# Nanobody substitutions against the molybdopterin synthase sulfur carrier subunit

The target is the molybdopterin synthase sulfur carrier subunit: MQQSIQIKIESFGAIEKLLPQNLSIVCPANILVKDVLDQIVTLHPECTQAMEKCACAIEDNVITRQSALNQPCTLVLLSPVAGG

The starting nanobody, numbered sequentially along its chain, is: EVQLLESGGGEVQPGGSLRLSCAASGFTFSRSRLSWYRQAPGKQREWVSTIHVLDWTKYAESVKGRFTISRDNAKNTLYLQMSSLRAEDTAVYYCAKSGGSNERVRDEEGYSYWGQGTLVTVKP

The predicted pose of the binder on its target:
């Protein structure tokens, strides 16, 4: 049986104001990060351009969009902000 | 063992500035999620600011534009630069380190290690 996992979304930078603070995605295990991001864009299309520039991290590790997620976690979105 | 020790609190006039420090040891400082919390008399402890991987920062709305979180990895020290201080900023300020949990940055449950706090008093 394929398991469902909950991915909590934590956002930093430009995309932060475009997403709800308590956003979570329920998805099948072994989902790719890119597919999680596509679901977020579908739910919140206003974040599309900011999402294109995001880096992704789990805990203290930057990961690629081709990384698979196979357990519940918090996916961190790092959206560049001008200045700083 | 993880140790966190706040300092730099004191009395200040409204509109004044203070810089809080949190000396840290016992963990990989530069890669850790670290936060400042504060607790005013008779109130619940509230999140103030977080510094995360690659020094990404986030702030509570009540302090945004007035407080700056930063860290010096060579000194293993977390800072909170406070400016334009108001009476409502009076509180004991705590630094906190995540326990490696999957909670969001403002969720207090995600922080397993806490300092003893430093008192900031903004005179009326």
């Amino acid at each position: 049986m394929q398991q469902s996992i909950q991915i909590k979304i934590e956002s930093f930078g430009a995309i932060e104001k475009l997403l709800p603070q308590n956003l979570s995605i329920v998805c099948p295990a072994n989902i790719l990060v890119k597919d999680v991001l596509d679901q977020i864009v579908t739910l919140h299309p206003e974040c599309t351009q900011a999402m294109e520039k995001c880096a992704c991290a789990i805990e203290d590790n930057v990961i690629t969009r081709q990384s698979a997620l196979n357990q519940p976690c918090t996916l961190v979105l790092l959206s560049p902000v001008a200045g700083g | 063992e993880v140790q966190l020790l706040e300092s730099g609190g004191g009395e200040v006039q409204p509109g004044g500035s203070l810089r809080l420090s949190c000396a840290a040891s016992g963990f990989t400082f530069s890669r850790s999620r670290l936060s400042w919390y504060r607790q005013a008399p008779g109130k619940q402890r509230e999140w103030v600011s977080t510094i995360h991987v690659l020094d990404w920062t986030k702030y509570a709305e009540s302090v945004k534009g007035r407080f700056t979180i930063s860290r010096d990895n060579a000194k293993n020290t977390l800072y909170l630069q406070m400016s334009s201080l108001r009476a409502e900023d009076t509180a004991v300020y705590y630094c906190a380190k995540s326990g490696g949990s999957n909670e969001r940055v403002r969720d207090e449950e995600g922080y397993s290690y806490w300092g003893q706090g430093t008192l900031v008093t903004v005179k009326p």

Every structure and binding outcome here is computed rather than measured.

## Mutant 1: R31N

In the nanobody's CDR1, R31 forms a salt bridge with target D60. Does asparagine here favour or disfavour binding?

Result: It favours predicted binding, and R31N enters the working design. N31 rests against target D60 without the charge pairing. The contacts do not explain the gain.

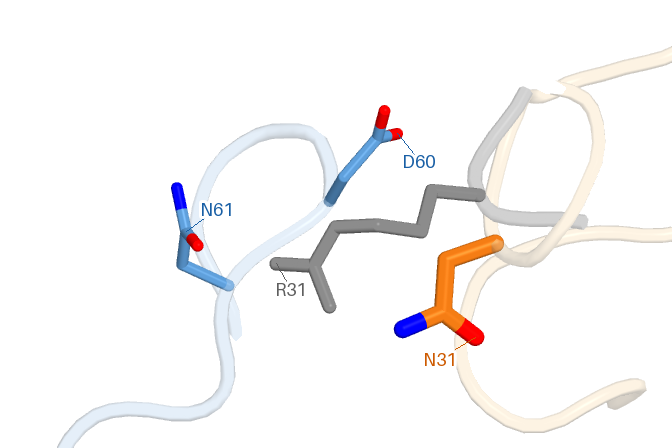
R31N beside target D60 and N61, with the old side chain gray, the new one orange and target residues blue. Here and below, any dashes link polar atoms that lie close in one sampled model; the description keeps to bonds found in a majority of the models.

## Mutant 2: V53K

V53, in CDR2, sits against target D60 and L78. What does lysine do to the interaction?

Result: It is predicted to loosen it, so V53 stays. The mutant cannot be placed reliably on the target. A long, charged side chain may fit poorly beside the target's hydrophobic L78, even with an acid nearby.

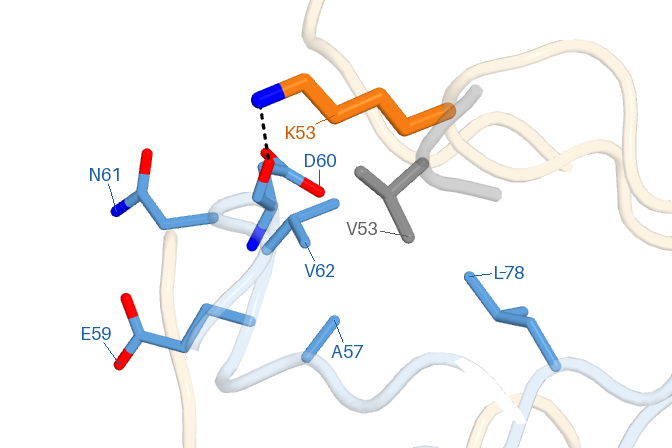
V53K among target A57, D60, V62 and L78.

## Mutant 3: V105N

V105, in CDR3, touches target E10 and F12 and makes a backbone hydrogen bond to E10. Is binding worse or better with asparagine?

Result: Far worse in the prediction, with no dependable binding arrangement. A polar amide probably makes a poor replacement for valine against the ring of target F12.

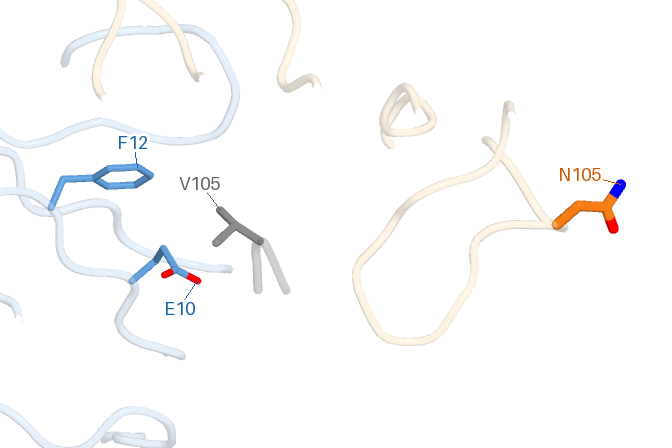
V105N laid onto the working design's pose, near target E10 and F12.

## Mutant 4: R104P

CDR3's R104 lies against target N22 and the like-charged K8, and hydrogen bonds to S24 and the backbones of N22 and L23. Does proline favour or disfavour binding?

Result: It strongly disfavours predicted binding, leaving the nanobody's placement uncertain. Proline lacks arginine's reach and hydrogen bond donors, which likely costs the loop an anchor.

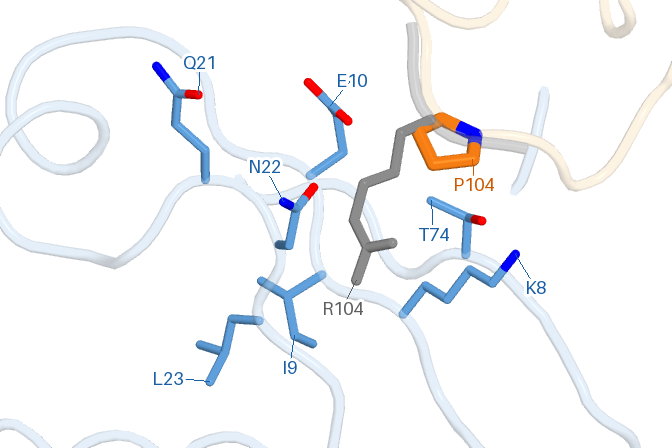
R104P near target K8, I9, N22 and L23.

## Mutant 5: S32K/T57G

S32 in CDR1 only grazes target D60, as T57 in CDR2 does target F12. What do lysine and glycine, respectively, do to the interaction?

Result: They tighten the modelled interaction, and both join the working design. K32 forms a salt bridge with target D60, while G57 stays peripheral. Binder W56 gains contact with target G13, and binder N31 loses target D60. Binder R104 bonds to the target's I9 backbone, and its charge no longer crowds K8. The salt bridge plausibly helps, though this mutant cannot separate the two substitutions.

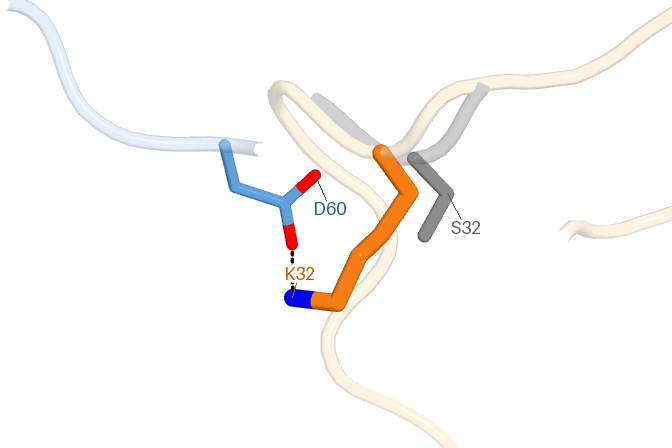
S32K beside target D60.

## Mutant 6: W56F

W56, in CDR2, covers target F12, G13, L78, S79 and P80. Is binding worse or better with phenylalanine?

Result: Predicted binding is better, and W56F is carried forward. F56 keeps all those neighbours except G13. The smaller ring may settle more comfortably on this largely hydrophobic patch.

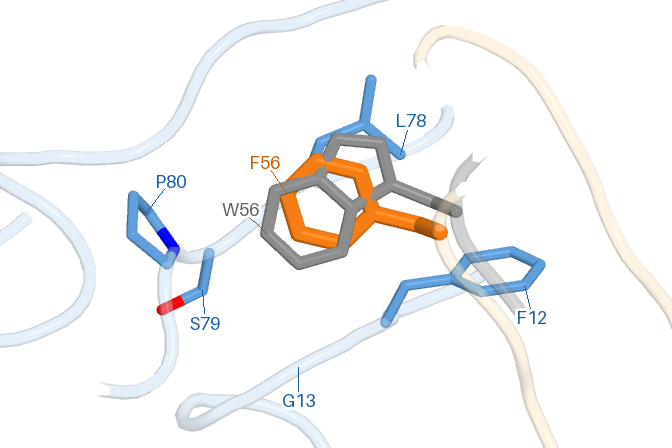
W56F against target F12, G13, L78, S79 and P80.

## Mutant 7: F56L/V105I

Binder F56 meets target F12, L78, S79 and P80, while binder V105 meets target E10 and F12. Do leucine at 56 and isoleucine at 105 favour binding?

Result: They strongly disfavour it in the model. L56 misses target S79 and P80, and I105 lacks the backbone bond to target E10. Other contacts shift too: binder K32 loses its salt bridge, while binder R33 gains a backbone bond to target D60. Shape seems to matter beyond hydrophobicity, but either substitution could be responsible.

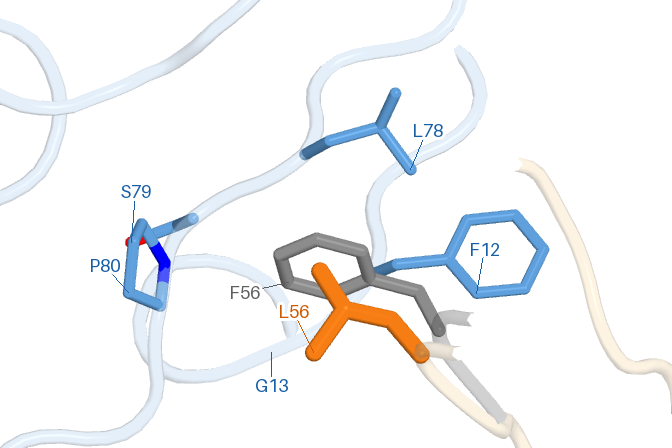
F56L near target F12, L78, S79 and P80.

## Mutant 8: N102T/R104P

In CDR3, N102 touches target C73 and makes a backbone bond to T74, while R104 bonds to target I9, N22, L23 and S24. What do threonine and proline do to the interaction?

Result: They are expected to loosen it. T102 keeps the bond but loses target C73, and P104 merely brushes target E10. The missing arginine bonds are the likely cause, since R104P also hurts alone.

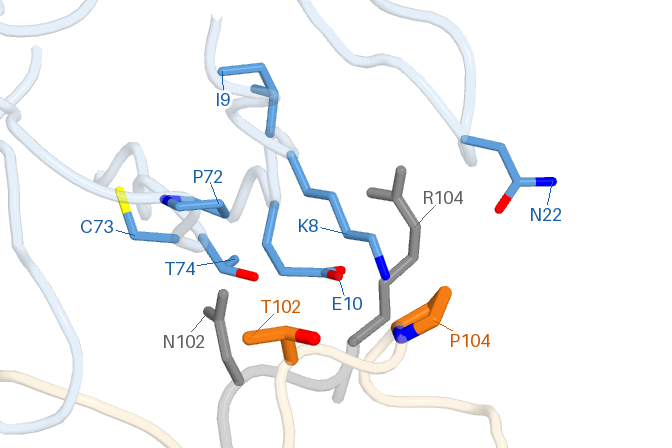
N102T and R104P near target K8, E10, N22, C73 and T74.

## Mutant 9: V53L/F56P/V105P

Binder V53 contacts target A57, D60 and L78, and binder F56 and V105 both lean on target F12. Is binding worse or better with leucine at 53 and prolines at 56 and 105?

Result: Far worse by prediction, with no trustworthy pose. The prolines remove an aromatic ring and backbone NH groups and may distort both loops, though each substitution's share is unknown.

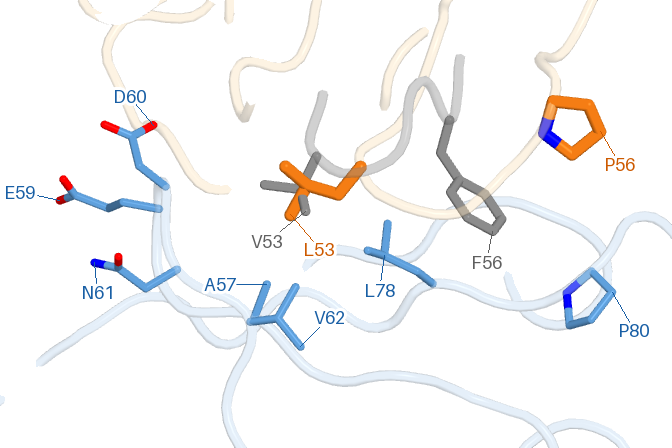
V53L and F56P near target A57, D60, L78 and P80.

## Mutant 10: G57T

Binder G57 has only glancing contact with target F12. Does restoring threonine favour or disfavour binding?

Result: Neither; predicted binding is about the same, and G57 stays. T57 is just as peripheral, which suggests that S32K supplies the gain in mutant 5.

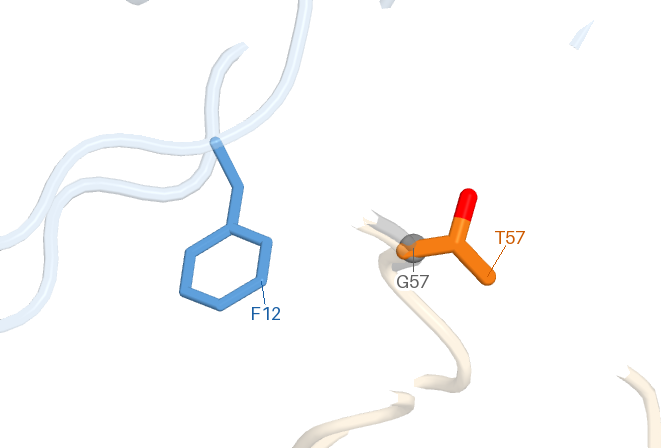
G57T beside target F12.

## Mutant 11: G57T/R104P

Binder G57 skims target F12, while binder R104 bonds to target I9 and N22 through S24. What does pairing threonine with proline do to the interaction?

Result: The computed interaction loosens. T57 remains marginal, P104 finds no lasting partner, and binder E103 loses a salt bridge with target K8. Since G57T alone is neutral, proline is the probable cause.

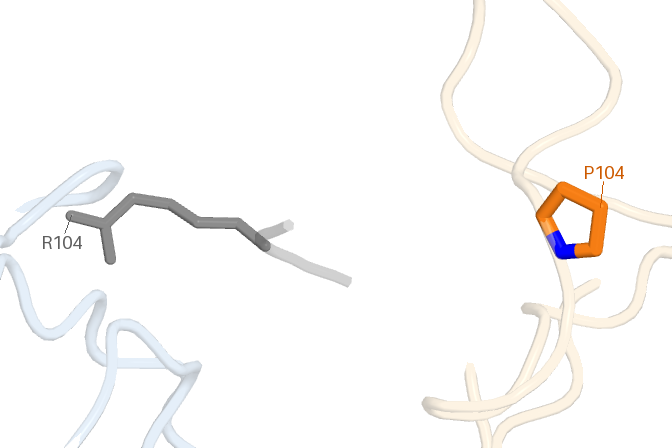
R104P with the earlier binder laid onto the new pose, and no target residue close enough to draw.

## Mutant 12: F56Y/N102T/R104S

Binder F56 covers the target's F12 patch, N102 meets target C73 and T74, and R104 reaches target N22 through S24. Is binding worse or better with tyrosine, threonine and serine, respectively?

Result: Worse, as modelled. Y56 loses target P80, and T102 loses target C73. S104 bonds to target E10 but seems too short to replace arginine's network. This mutant alone cannot assign the blame.

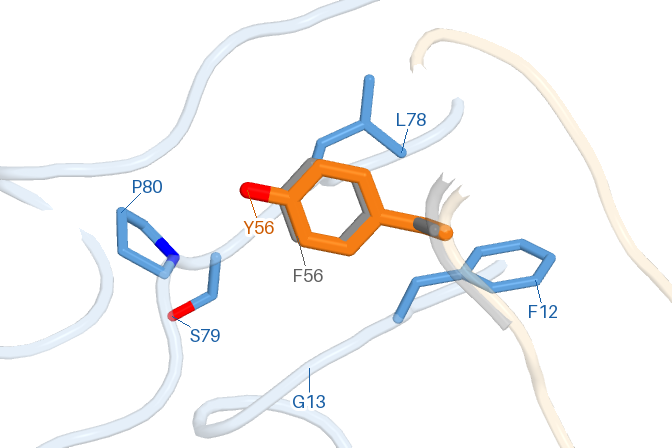
F56Y near target F12, L78, S79 and P80.

## Mutant 13: F56Y

Binder F56 rests on target F12, L78, S79 and P80. Does tyrosine alone favour or disfavour binding?

Result: It does neither in the prediction, so F56 stays. Y56 gives up target P80 but keeps the rest. The added hydroxyl appears tolerated, pointing to the CDR3 substitutions as the trouble in mutant 12.

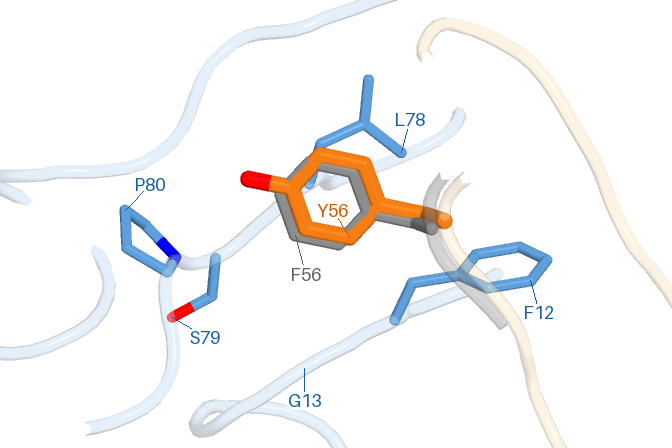
F56Y against target F12, G13, L78, S79 and P80.

## Mutant 14: K32S/H52V/G57T

Binder K32 forms a salt bridge with target D60. In CDR2, H52 touches target F12 and V76, and G57 grazes F12. What do serine, valine and threonine, respectively, do to the interaction?

Result: They are predicted to tighten it, and all three enter the working design. V52 keeps target F12, while S32 and T57 make little contact. Binder R33 gains a backbone bond to target D60, while binder V53 and R106 lose target L78 and Q21, respectively. Compact, nonpolar valine may suit the F12 ring better than histidine does, but H52V is not tested alone.

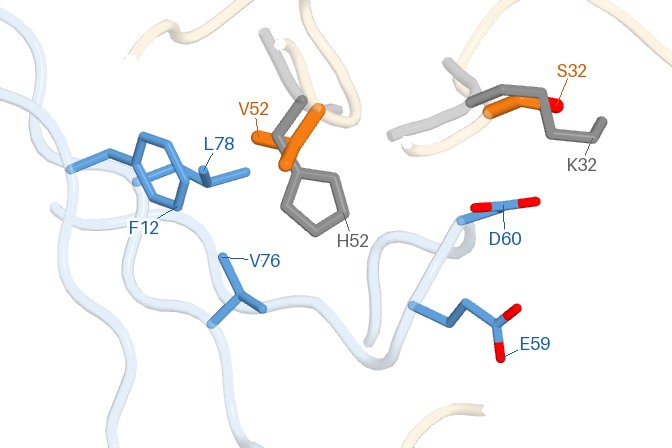
H52V and K32S near target F12, D60 and V76.

## Mutant 15: S101Y

S101, in CDR3, lies against target E59 and makes backbone hydrogen bonds with E59 and T74. Is binding worse or better with tyrosine?

Result: Neither; expected binding hardly changes, and S101 stays. Y101 still touches target E59 but loses both bonds. Its larger surface may compensate.

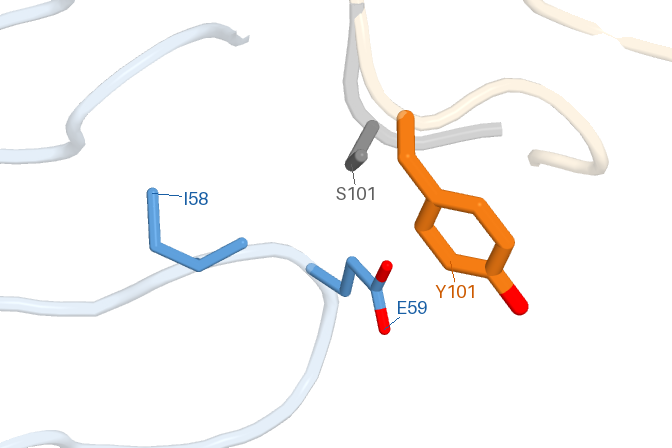
S101Y beside target I58 and E59.

## Mutant 16: R104P

Binder R104 still lies along target K8 and bonds to I9, N22, L23 and S24. Does proline favour or disfavour binding in this working design?

Result: It disfavours predicted binding, so R104 stays. P104 holds no consistent contact, again suggesting that arginine's reach matters.

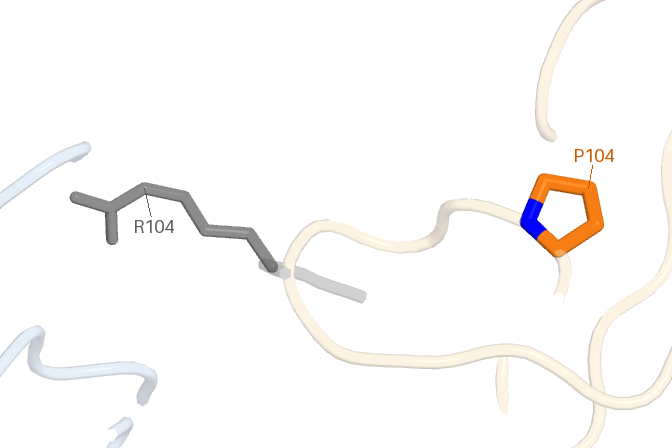
R104P with the earlier binder overlaid on the new pose, and no target residue near enough to show.

## The best design: R31N/H52V/W56F

Mutant 14 is the best overall, with a confidently modelled interface and far better predicted binding than the start. Positions 32 and 57 are back to their starting residues.

Its sequence is: EVQLLESGGGEVQPGGSLRLSCAASGFTFSNSRLSWYRQAPGKQREWVSTIVVLDFTKYAESVKGRFTISRDNAKNTLYLQMSSLRAEDTAVYYCAKSGGSNERVRDEEGYSYWGQGTLVTVKP

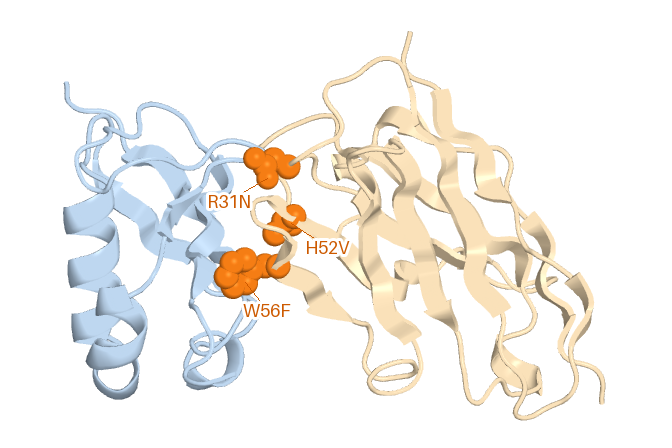
The final complex, with the target pale blue, the binder pale orange and the side chains that differ from the start as orange spheres.

## What this target wants from a binder

The predictions favour nonpolar cover over target F12 and L78. Binder position 56 does best with phenylalanine or tyrosine, and valines at 52, 53 and 105 suit this face. Binder L54 adds contact with target V62 and L78.

Polar contacts surround that patch. Arginine is preferred at binder position 104, where it reaches target S24 and the backbones of I9, N22 and L23. In the final model, binder K58 pairs with target E10 and E16, and binder E103 with target K8, though neither position is varied. Backbone bonds from binder R33 and CDR3 complete the interface.

Binder positions 57 and 101 tolerate the alternatives tried, and a salt bridge to target D60 appears optional. The predictions argue against lysine at 53, asparagine at 105 and proline at 104, and against the combinations that remove the aromatic ring at 56 while also replacing V105.